Scientist: The target is an anti-sigma factor antagonist from Desulfacinum, or possibly one domain of it: MGIRLDWNEDGAVSVAIEGRLDLETVPGIRKELLKAFKKRRPTEVVVDLEGIGRMDTAGVALLVELRNLVSGKGGSWRLERVSESVMKMLELARLDILADAGADHGRN

The starting binder is an antibody Fv, numbered sequentially along each chain: VH: QVQLVQSGAEVKKPGASVKVSCKASGYTFIVFFLNWVRQAPGQGLEWMGLILPNIGTTNYAQKLQGRVTMTTDTSTSTAYMELRSLRSDDTAVYYCARLDPDFILDYWGQGTLVTVSS VL: DIQMTQSPSSLSASVGDRVTITCKASQNLKDFVGWYQQKPGKAPKRLIYSVSSLASGVPSRFSGSGSGTEFTLTISNLQPEDFATYYCQQWEGLPATFGQGTKLEIK

Backbone model:
């Protein structure tokens, strides 16, 4: 279980999540992210899911909460490197647009 | 022990509404999609829709859009499915079922028979 | 909507037989296919997820296979408790449609 936060000078942050993002790990990851975002409010959050071996709907709920928090304070939020099964969960939650936006960043 | 316990059978007239409850126990209710599936007598299974309780996101089968509402009460770990403007072809057993992260309905309620007749 | 067409609609078999039930999708699917068993008066029970993965507690005589538009459930060495109705379901797209069912009867 682990996350890494990489901040840039403009207040954007890349959040890499590795291992499991599920019912057992979500509480700890949530606590860490909320603490970090309270200390420094991000202007952009990019969540990188390439390192995820397992994700369940607890993970989806966390991603929704984080998107709402970031967007509610005027920041932008997107996902990167999303597996097919994770994308399907996002589609069921009506959140696939967040991953599509990240995947299609070069279109315009 | 995961359990989904549904409300009892109902008899309704055409044009009425029905609201079926599904009380969950033995797991963290708010982080699993809960589905509703119905089965007309002697017929197959028909997926009706789903809800993710912690954020309230719903998806309904298009044929039921406008007639169905799925809600939850997270304080009681209870899901509800309301079907309005009932017709005789809405007579069915209605199931709630939990979606596993591997995309299989892994736990099902016992079913609720709804009979629509004049 | 993605249609799932099962064949046969029903079949008769004896204890010890091997049977195969086929589910044909109206479009190519990825791995989002599952199978269920339902006995009269009971809710369905999960059998197979992700085309071929056996759900916990399901006997190894059940197996799933397939890709693209065709998916199969195979039951080897049929037991008395296997006489039931079987359904496939796809999660490739919403609505998450089921096949119409295959009734497996004792001969």
């Amino acid at each position: 279980m682990g996350i890494r936060l990489d901040w840039n000078e403009d207040g954007a942050v890349s959040v890499a999540i590795e291992g499991r993002l599920d019912l057992e790990t979500v509480p700890g990851i949530r606590k860490e992210l909320l603490k970090a975002f309270k200390k420094r409010r991000p202007t952009e959050v990019v969540v990188d899911l390439e390192g995820i071996g397992r994700m369940d709907t607890a993970g989806v709920a966390l991603l929704v909460e984080l998107r709402n928090l970031v967007s509610g304070k005027g920041g932008s939020w997107r996902l990167e490197r999303v597996s097919e099964s994770v994308m399907k969960m996002l589609e069921l939650a009506r959140l696939d647009i967040l991953a599509d936006a990240g995947a299609d960043h070069g279109r315009n | 022990q995961v359990q989904l316990v549904q409300s009892g059978a109902e008899v309704k007239k055409p044009g009425a509404s029905v609201k079926v409850s599904c009380k969950a126990s033995g797991y963290t209710f708010i982080v699993f999609f809960l589905n509703w599936v119905r089965q007309a007598p002697g017929q197959g299974l028909e997926w009706m829709g789903l809800i993710l309780p912690n954020i309230g996101t719903t998806n309904y089968a298009q044929k039921l859009q406008g007639r169905v509402t799925m809600t939850t009460d997270t304080s009681t770990s209870t899901a509800y499915m309301e079907l309005r403007s009932l017709r005789s072809d809405d007579t069915a057993v209605y199931y709630c079922a939990r979606l596993d992260p591997d995309f299989i309905l892994d736990y099902w309620g016992q079913g609720t028979l709804v009979t629509v007749s004049s | 909507d993605i249609q799932m067409t099962q064949s046969p609609s029903s079949l008769s078999a004896s204890v010890g037989d091997r049977v195969t039930i086929t589910c044909k999708a109206s479009q190519n699917l990825k791995d989002f296919v599952g199978w269920y068993q339902q006995k009269p008066g009971k809710a369905p029970k999960r059998l197979i997820y992700s085309v071929s993965s056996l759900a916990s507690g399901v006997p190894s005589r059940f197996s799933g296979s397939g890709s693209g538009t065709e998916f199969t459930l195979t039951i080897s060495n049929l037991q008395p408790e296997d006489f039931a109705t079987y359904y496939c379901q796809q999660w490739e797209g919403l609505p998450a449609t089921f096949g119409q069912g295959t009734k497996l009867e004792i001969k």

Where do they meet?

Colleague: VH lies against the target's Leu23, Asp56, Thr57 and Ala58, and reaches across to Ala93 and Arg94. VH and VL share a helical stretch of the target from Glu84 to Leu92. All the structures and binding changes here are predictions, not measurements. Each variant is compared with the template, meaning the best design so far.

Scientist: Does VH V31F make this a better or a worse binder?

Colleague: Neither; predicted binding stays comparable. Like valine, Phe31 rests against the target's Leu23 and Ala58 and makes a backbone hydrogen bond to its Thr57. The larger ring finds no new partner, and VH Thr28 loses contact with Leu23.

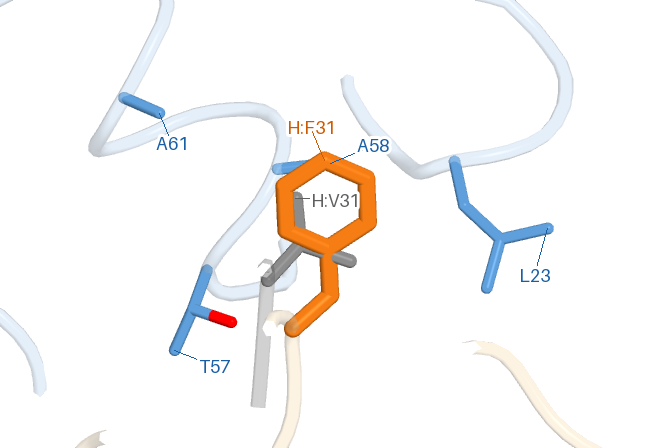
VH V31F near the target's Leu23, Thr57, Ala58 and Ala61, with the old side chain gray, the new one orange and the target's residues blue. Dashes in these pictures mark polar contacts in a single prediction; the text goes by what most predictions agree on, which may be fewer bonds.

Scientist: Is the VH N54L variant a poorer binder than the template?

Colleague: No, it is predicted to be equivalent. Asn54 only grazes the target's Ala61, whereas leucine packs against it, and VH Ile55 picks up the target's Leu95. The added nonpolar contact brings no clear gain, so the template stays.

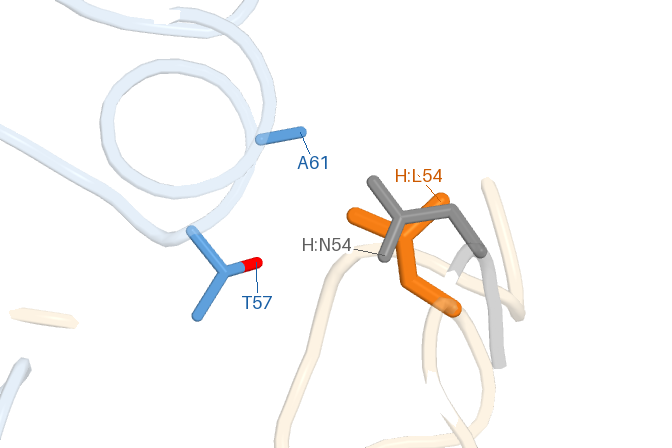
VH N54L with the target's Thr57 and Ala61.

Scientist: Sort VH N54L together with VL W91M: stronger, weaker or no change?

Colleague: No change, as modelled. The VH contacts shift as they do with N54L alone. VL Trp91 packs against the target's Leu92, while methionine gives that up and has a backbone hydrogen bond to the target's Lys88. VL Phe32 also loses the target's Ser85. The gains and losses may roughly cancel.

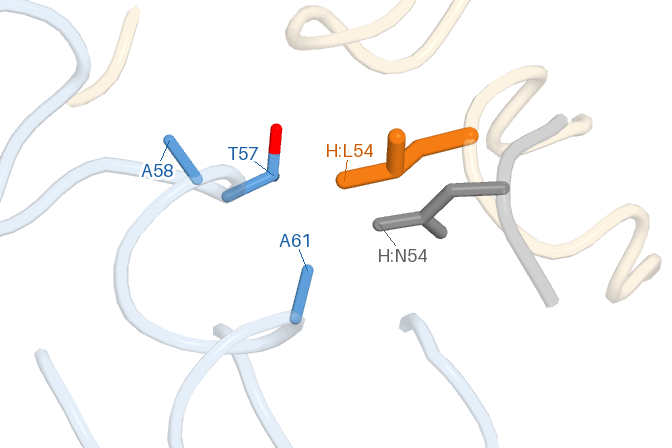
VH N54L in the double variant, with the target's Thr57, Ala58 and Ala61.

Scientist: Any binding penalty from VH V31I with VL E92Y?

Colleague: None; the prediction is a bonus, and this becomes the template. VH Ile31 keeps valine's contacts with the target's Leu23, Ala58 and Thr57, and VL Tyr92 keeps glutamate's backbone hydrogen bond to the target's Lys88. Unchanged contacts don't explain the gain, and neither mutation can be credited alone.

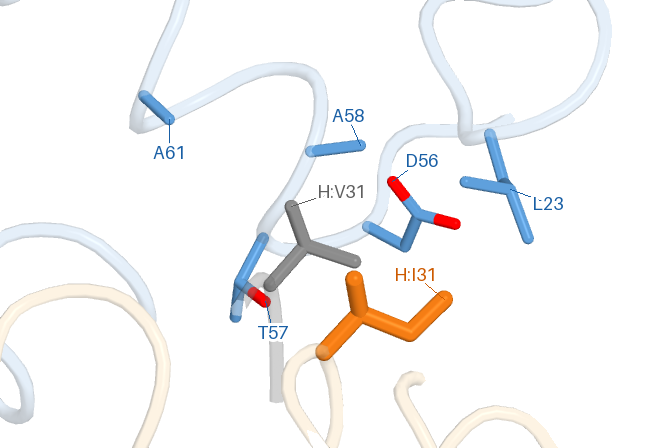
VH V31I with the target's Leu23, Asp56, Thr57, Ala58 and Ala61.

Scientist: Would VH T57W strengthen the grip?

Colleague: No, it is expected to weaken it greatly. The template's VH Thr57 sits against the target's Ala93 and hydrogen-bonds to its backbone. With tryptophan, the binder has no reliable placement, so its contacts are uncertain. Plausibly the bulky ring doesn't fit where a small hydroxyl-bearing side chain does.

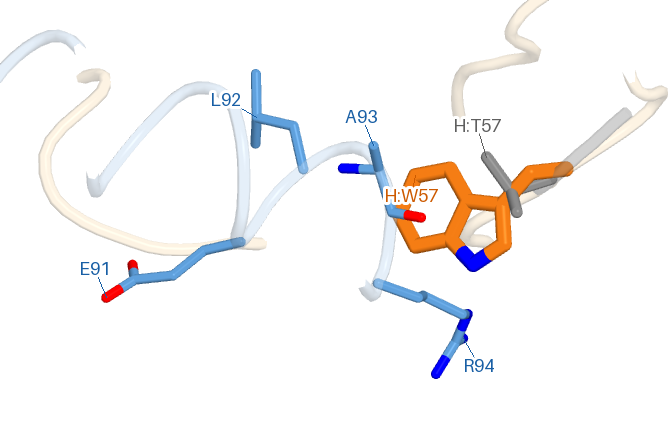
VH T57W laid onto the template's pose, with the target's Glu91, Leu92, Ala93 and Arg94.

Scientist: Is VH F103Y a change for the better or the worse?

Colleague: Neither; computed binding is about the same. Phe103, in CDR-H3, lies on the target's Ser85, Lys88, Met89 and Leu92. Tyrosine gives up packing against Met89 but hydrogen-bonds to the backbones of Ser85 and Met89. That looks like an even trade, and phenylalanine stays.

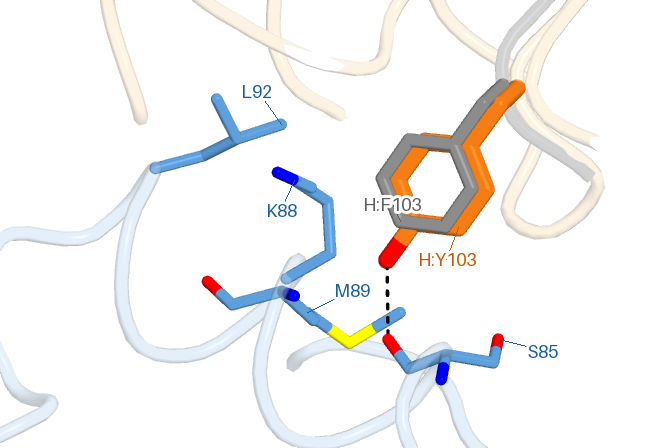
VH F103Y with the target's Ser85, Lys88, Met89 and Leu92.

Scientist: Does VH D102W give a poorer binder than the template?

Colleague: Yes, a poorer one in the prediction. Asp102 only brushes the target's Arg54. Tryptophan packs against that arginine, and VH Phe33 gains the target's Met89. But the mutation removes a negative charge near a positive one, which may outweigh the extra contact.

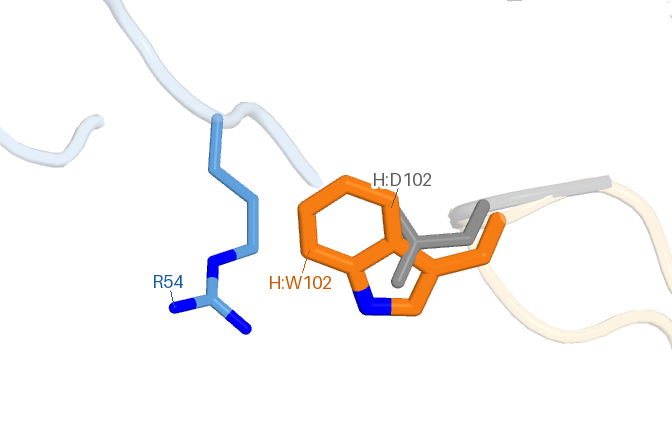
VH D102W with the target's Arg54.

Scientist: Which bin does VH D102N go in: stronger, weaker or unchanged?

Colleague: Weaker, by a large predicted margin. Asparagine skims the target's Arg54 just as aspartate does, and VL Tyr92 gains packing against the target's Lys88. Since asparagine is nearly the same shape but neutral, both results at this position suggest that the charge matters. Asp102 stays.

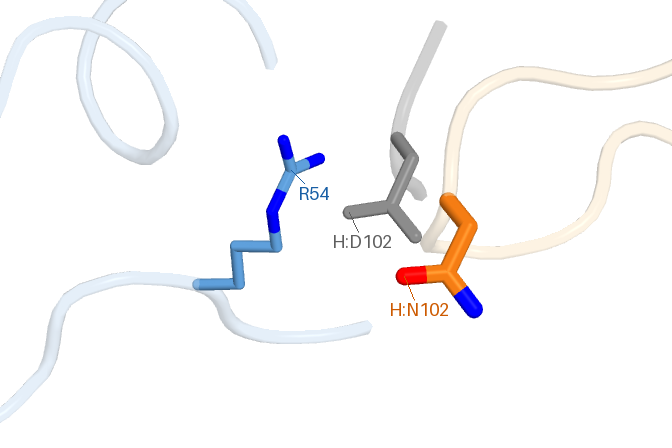
VH D102N with the target's Arg54.

Scientist: Is there a binding cost to VH T58I?

Colleague: No, a predicted benefit, and it enters the template. Either residue hydrogen-bonds to the target's Arg94 through the backbone. Around it, VH Thr57 gains packing against Arg94 as VH Asn59 loses it, VH Pro101 gains the target's Asp56, and VH Leu50 loses the target's Leu92. The effect may be indirect, through how CDR-H2 settles.

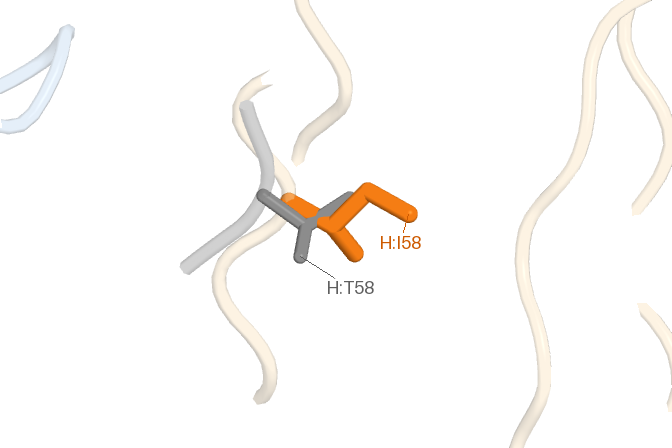
VH T58I, with no target residue close enough to be drawn.

Scientist: Would VH I55L tighten the hold on the target?

Colleague: Yes, modelled binding strengthens, and this is the new template. Ile55 touches the target's Val60 and Leu95; leucine keeps both and adds Ala61. Leucine is the same size but branches farther from the backbone, which seems to suit this nonpolar patch.

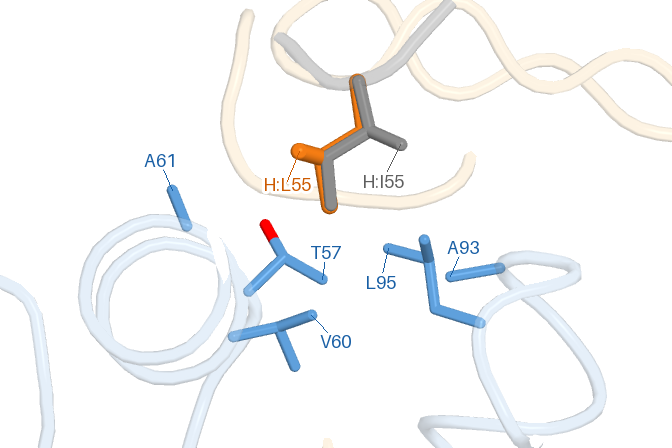
VH I55L with the target's Thr57, Val60, Ala61, Ala93 and Leu95.

Scientist: Do VH F33Y and VH L52I together make a better or a worse binder?

Colleague: A far worse one, by prediction. Phe33 spans the target's Thr57, Leu92 and Ala93. Tyrosine swaps Ala93 for Met89 and hydrogen-bonds to that methionine's backbone. VH residue 52 shifts from the target's Thr57 to Ala93. A hydroxyl or a different branch point could upset a close fit, but the two effects can't be separated.

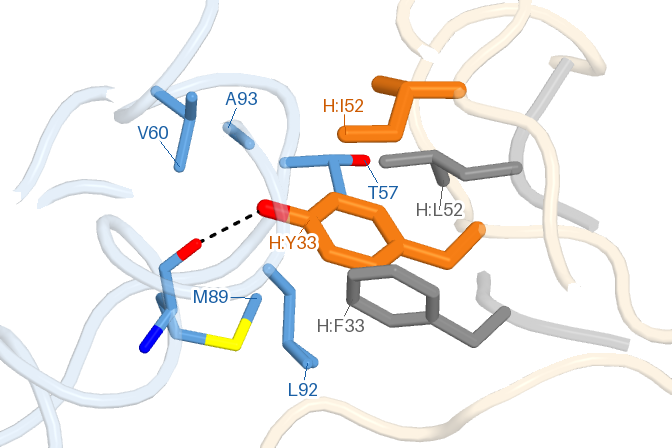
VH F33Y and L52I with the target's Thr57, Val60, Met89, Leu92 and Ala93.

Scientist: Is the variant with VH F33L and VH L99I poorer than the template?

Colleague: Yes, it is predicted to bind far more poorly. Leu33 keeps the target's Thr57 and Leu92 but misses Ala93, while VH residue 99 hardly reaches Leu92 either way. VH Asn54 loses the hydrogen bonds it makes to the target's Thr57 in the template, and VH Leu55 loses the target's Val60. Perhaps the ring supports neighboring CDR-H2, though L99I may contribute too.

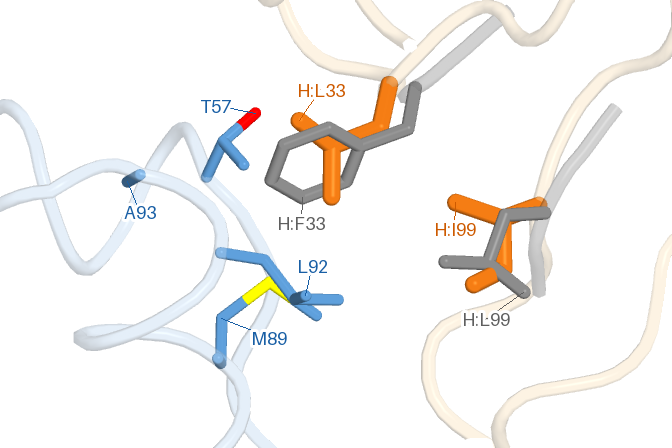
VH F33L and L99I with the target's Thr57, Met89, Leu92 and Ala93.

Scientist: How would you sort VH N54G with VH P101K: stronger, weaker or no change?

Colleague: Much weaker, as computed. Glycine loses Asn54's hydrogen bonds to the target's Thr57, and Lys101 contacts the target's Asp56 as proline does. VH Leu55 comes off the target's Val60 and Ala61, and VH Thr28 off its Leu23. VH Phe32 gains a backbone bond to that Thr57, and VH Phe33 gains the target's Met89. Both mutations could loosen their loops. Asn54 isn't necessarily essential, since leucine is tolerated there in the starting design.

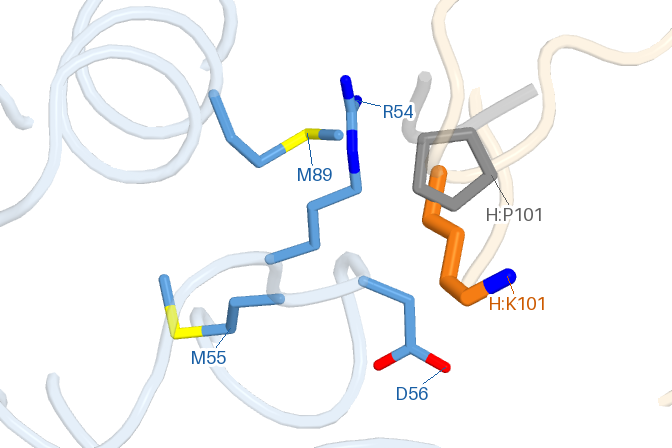
VH P101K with the target's Arg54, Met55, Asp56 and Met89.

Scientist: Any penalty from VH I30Y combined with VH T57I?

Colleague: Yes, a predicted penalty. VH residue 30 stays marginal, grazing the target's Leu23 instead of its Thr57. VH Ile57 still packs against the target's Ala93 and Arg94 but has no hydroxyl to bond to the Ala93 backbone, and VH Asn59 loses its bond to the target's Leu92 backbone. That fits a need for threonine, although I30Y may share the blame.

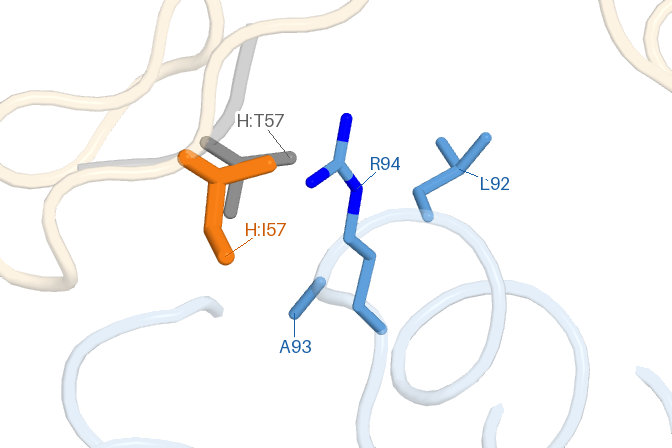
VH T57I with the target's Leu92, Ala93 and Arg94.

Scientist: Would VH I31P strengthen the binder's grip?

Colleague: No, the modelled grip weakens. Proline keeps isoleucine's contact with the target's Leu23 and the backbone hydrogen bond to its Thr57, and VH Pro101 gains the target's Arg54. The contacts don't account for the loss; proline may constrain CDR-H1 unfavorably.

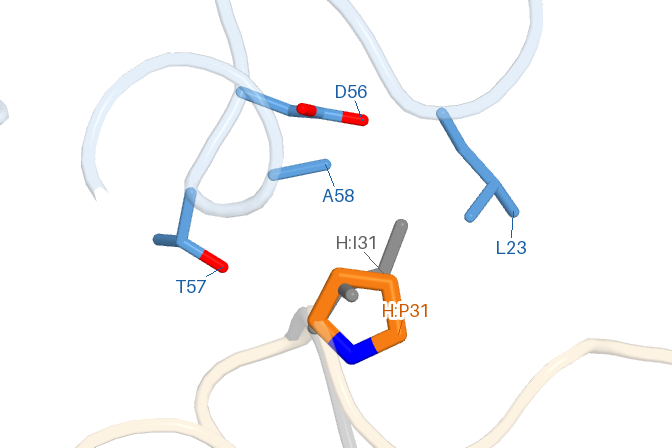
VH I31P with the target's Leu23, Asp56, Thr57 and Ala58.

Scientist: Which design comes out best overall?

Colleague: The one carrying VH V31I, I55L and T58I with VL E92Y. It is predicted to bind far better than the start, with a confidently modelled interface: VH: QVQLVQSGAEVKKPGASVKVSCKASGYTFIIFFLNWVRQAPGQGLEWMGLILPNLGTINYAQKLQGRVTMTTDTSTSTAYMELRSLRSDDTAVYYCARLDPDFILDYWGQGTLVTVSS VL: DIQMTQSPSSLSASVGDRVTITCKASQNLKDFVGWYQQKPGKAPKRLIYSVSSLASGVPSRFSGSGSGTEFTLTISNLQPEDFATYYCQQWYGLPATFGQGTKLEIK

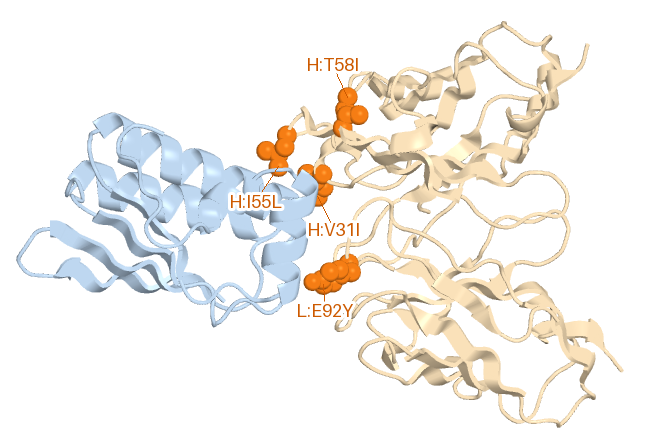
The whole final complex, with the target pale blue, the binder pale orange and the side chains that differ from the start as orange spheres.

Scientist: So what does this target want from a binder?

Colleague: The predictions favor nonpolar cover for its exposed hydrophobic residues. VH Phe33 and Phe103, with VL Trp91 and Leu94, surround the target's Leu92, though tyrosine serves equally at VH 103. VH Leu55 suits the target's Val60, Ala61 and Leu95, and VH Ile31 covers its Leu23. Isoleucine is also favored at VH 58, while the support for VH Ile31 and VL Tyr92 is joint.

Polar partners complete the modelled fit. VH Asn54 hydrogen-bonds to the target's Thr57, VH Thr57 to the backbone of its Ala93, and VH Asn59 to its Leu92 backbone and Arg94. In the final structure, VH Asp100 and Asp102 form salt bridges with the target's Arg54, and VL Lys30 forms one with its Glu84.

The predictions argue against removing the charge at VH 102, adding bulk at VH 57 or placing proline at VH 31. Replacing VH Phe33, or VH Asn54 and Pro101 together, also looks risky, though that evidence comes from paired mutations. Extra contact alone is no guarantee of better predicted binding.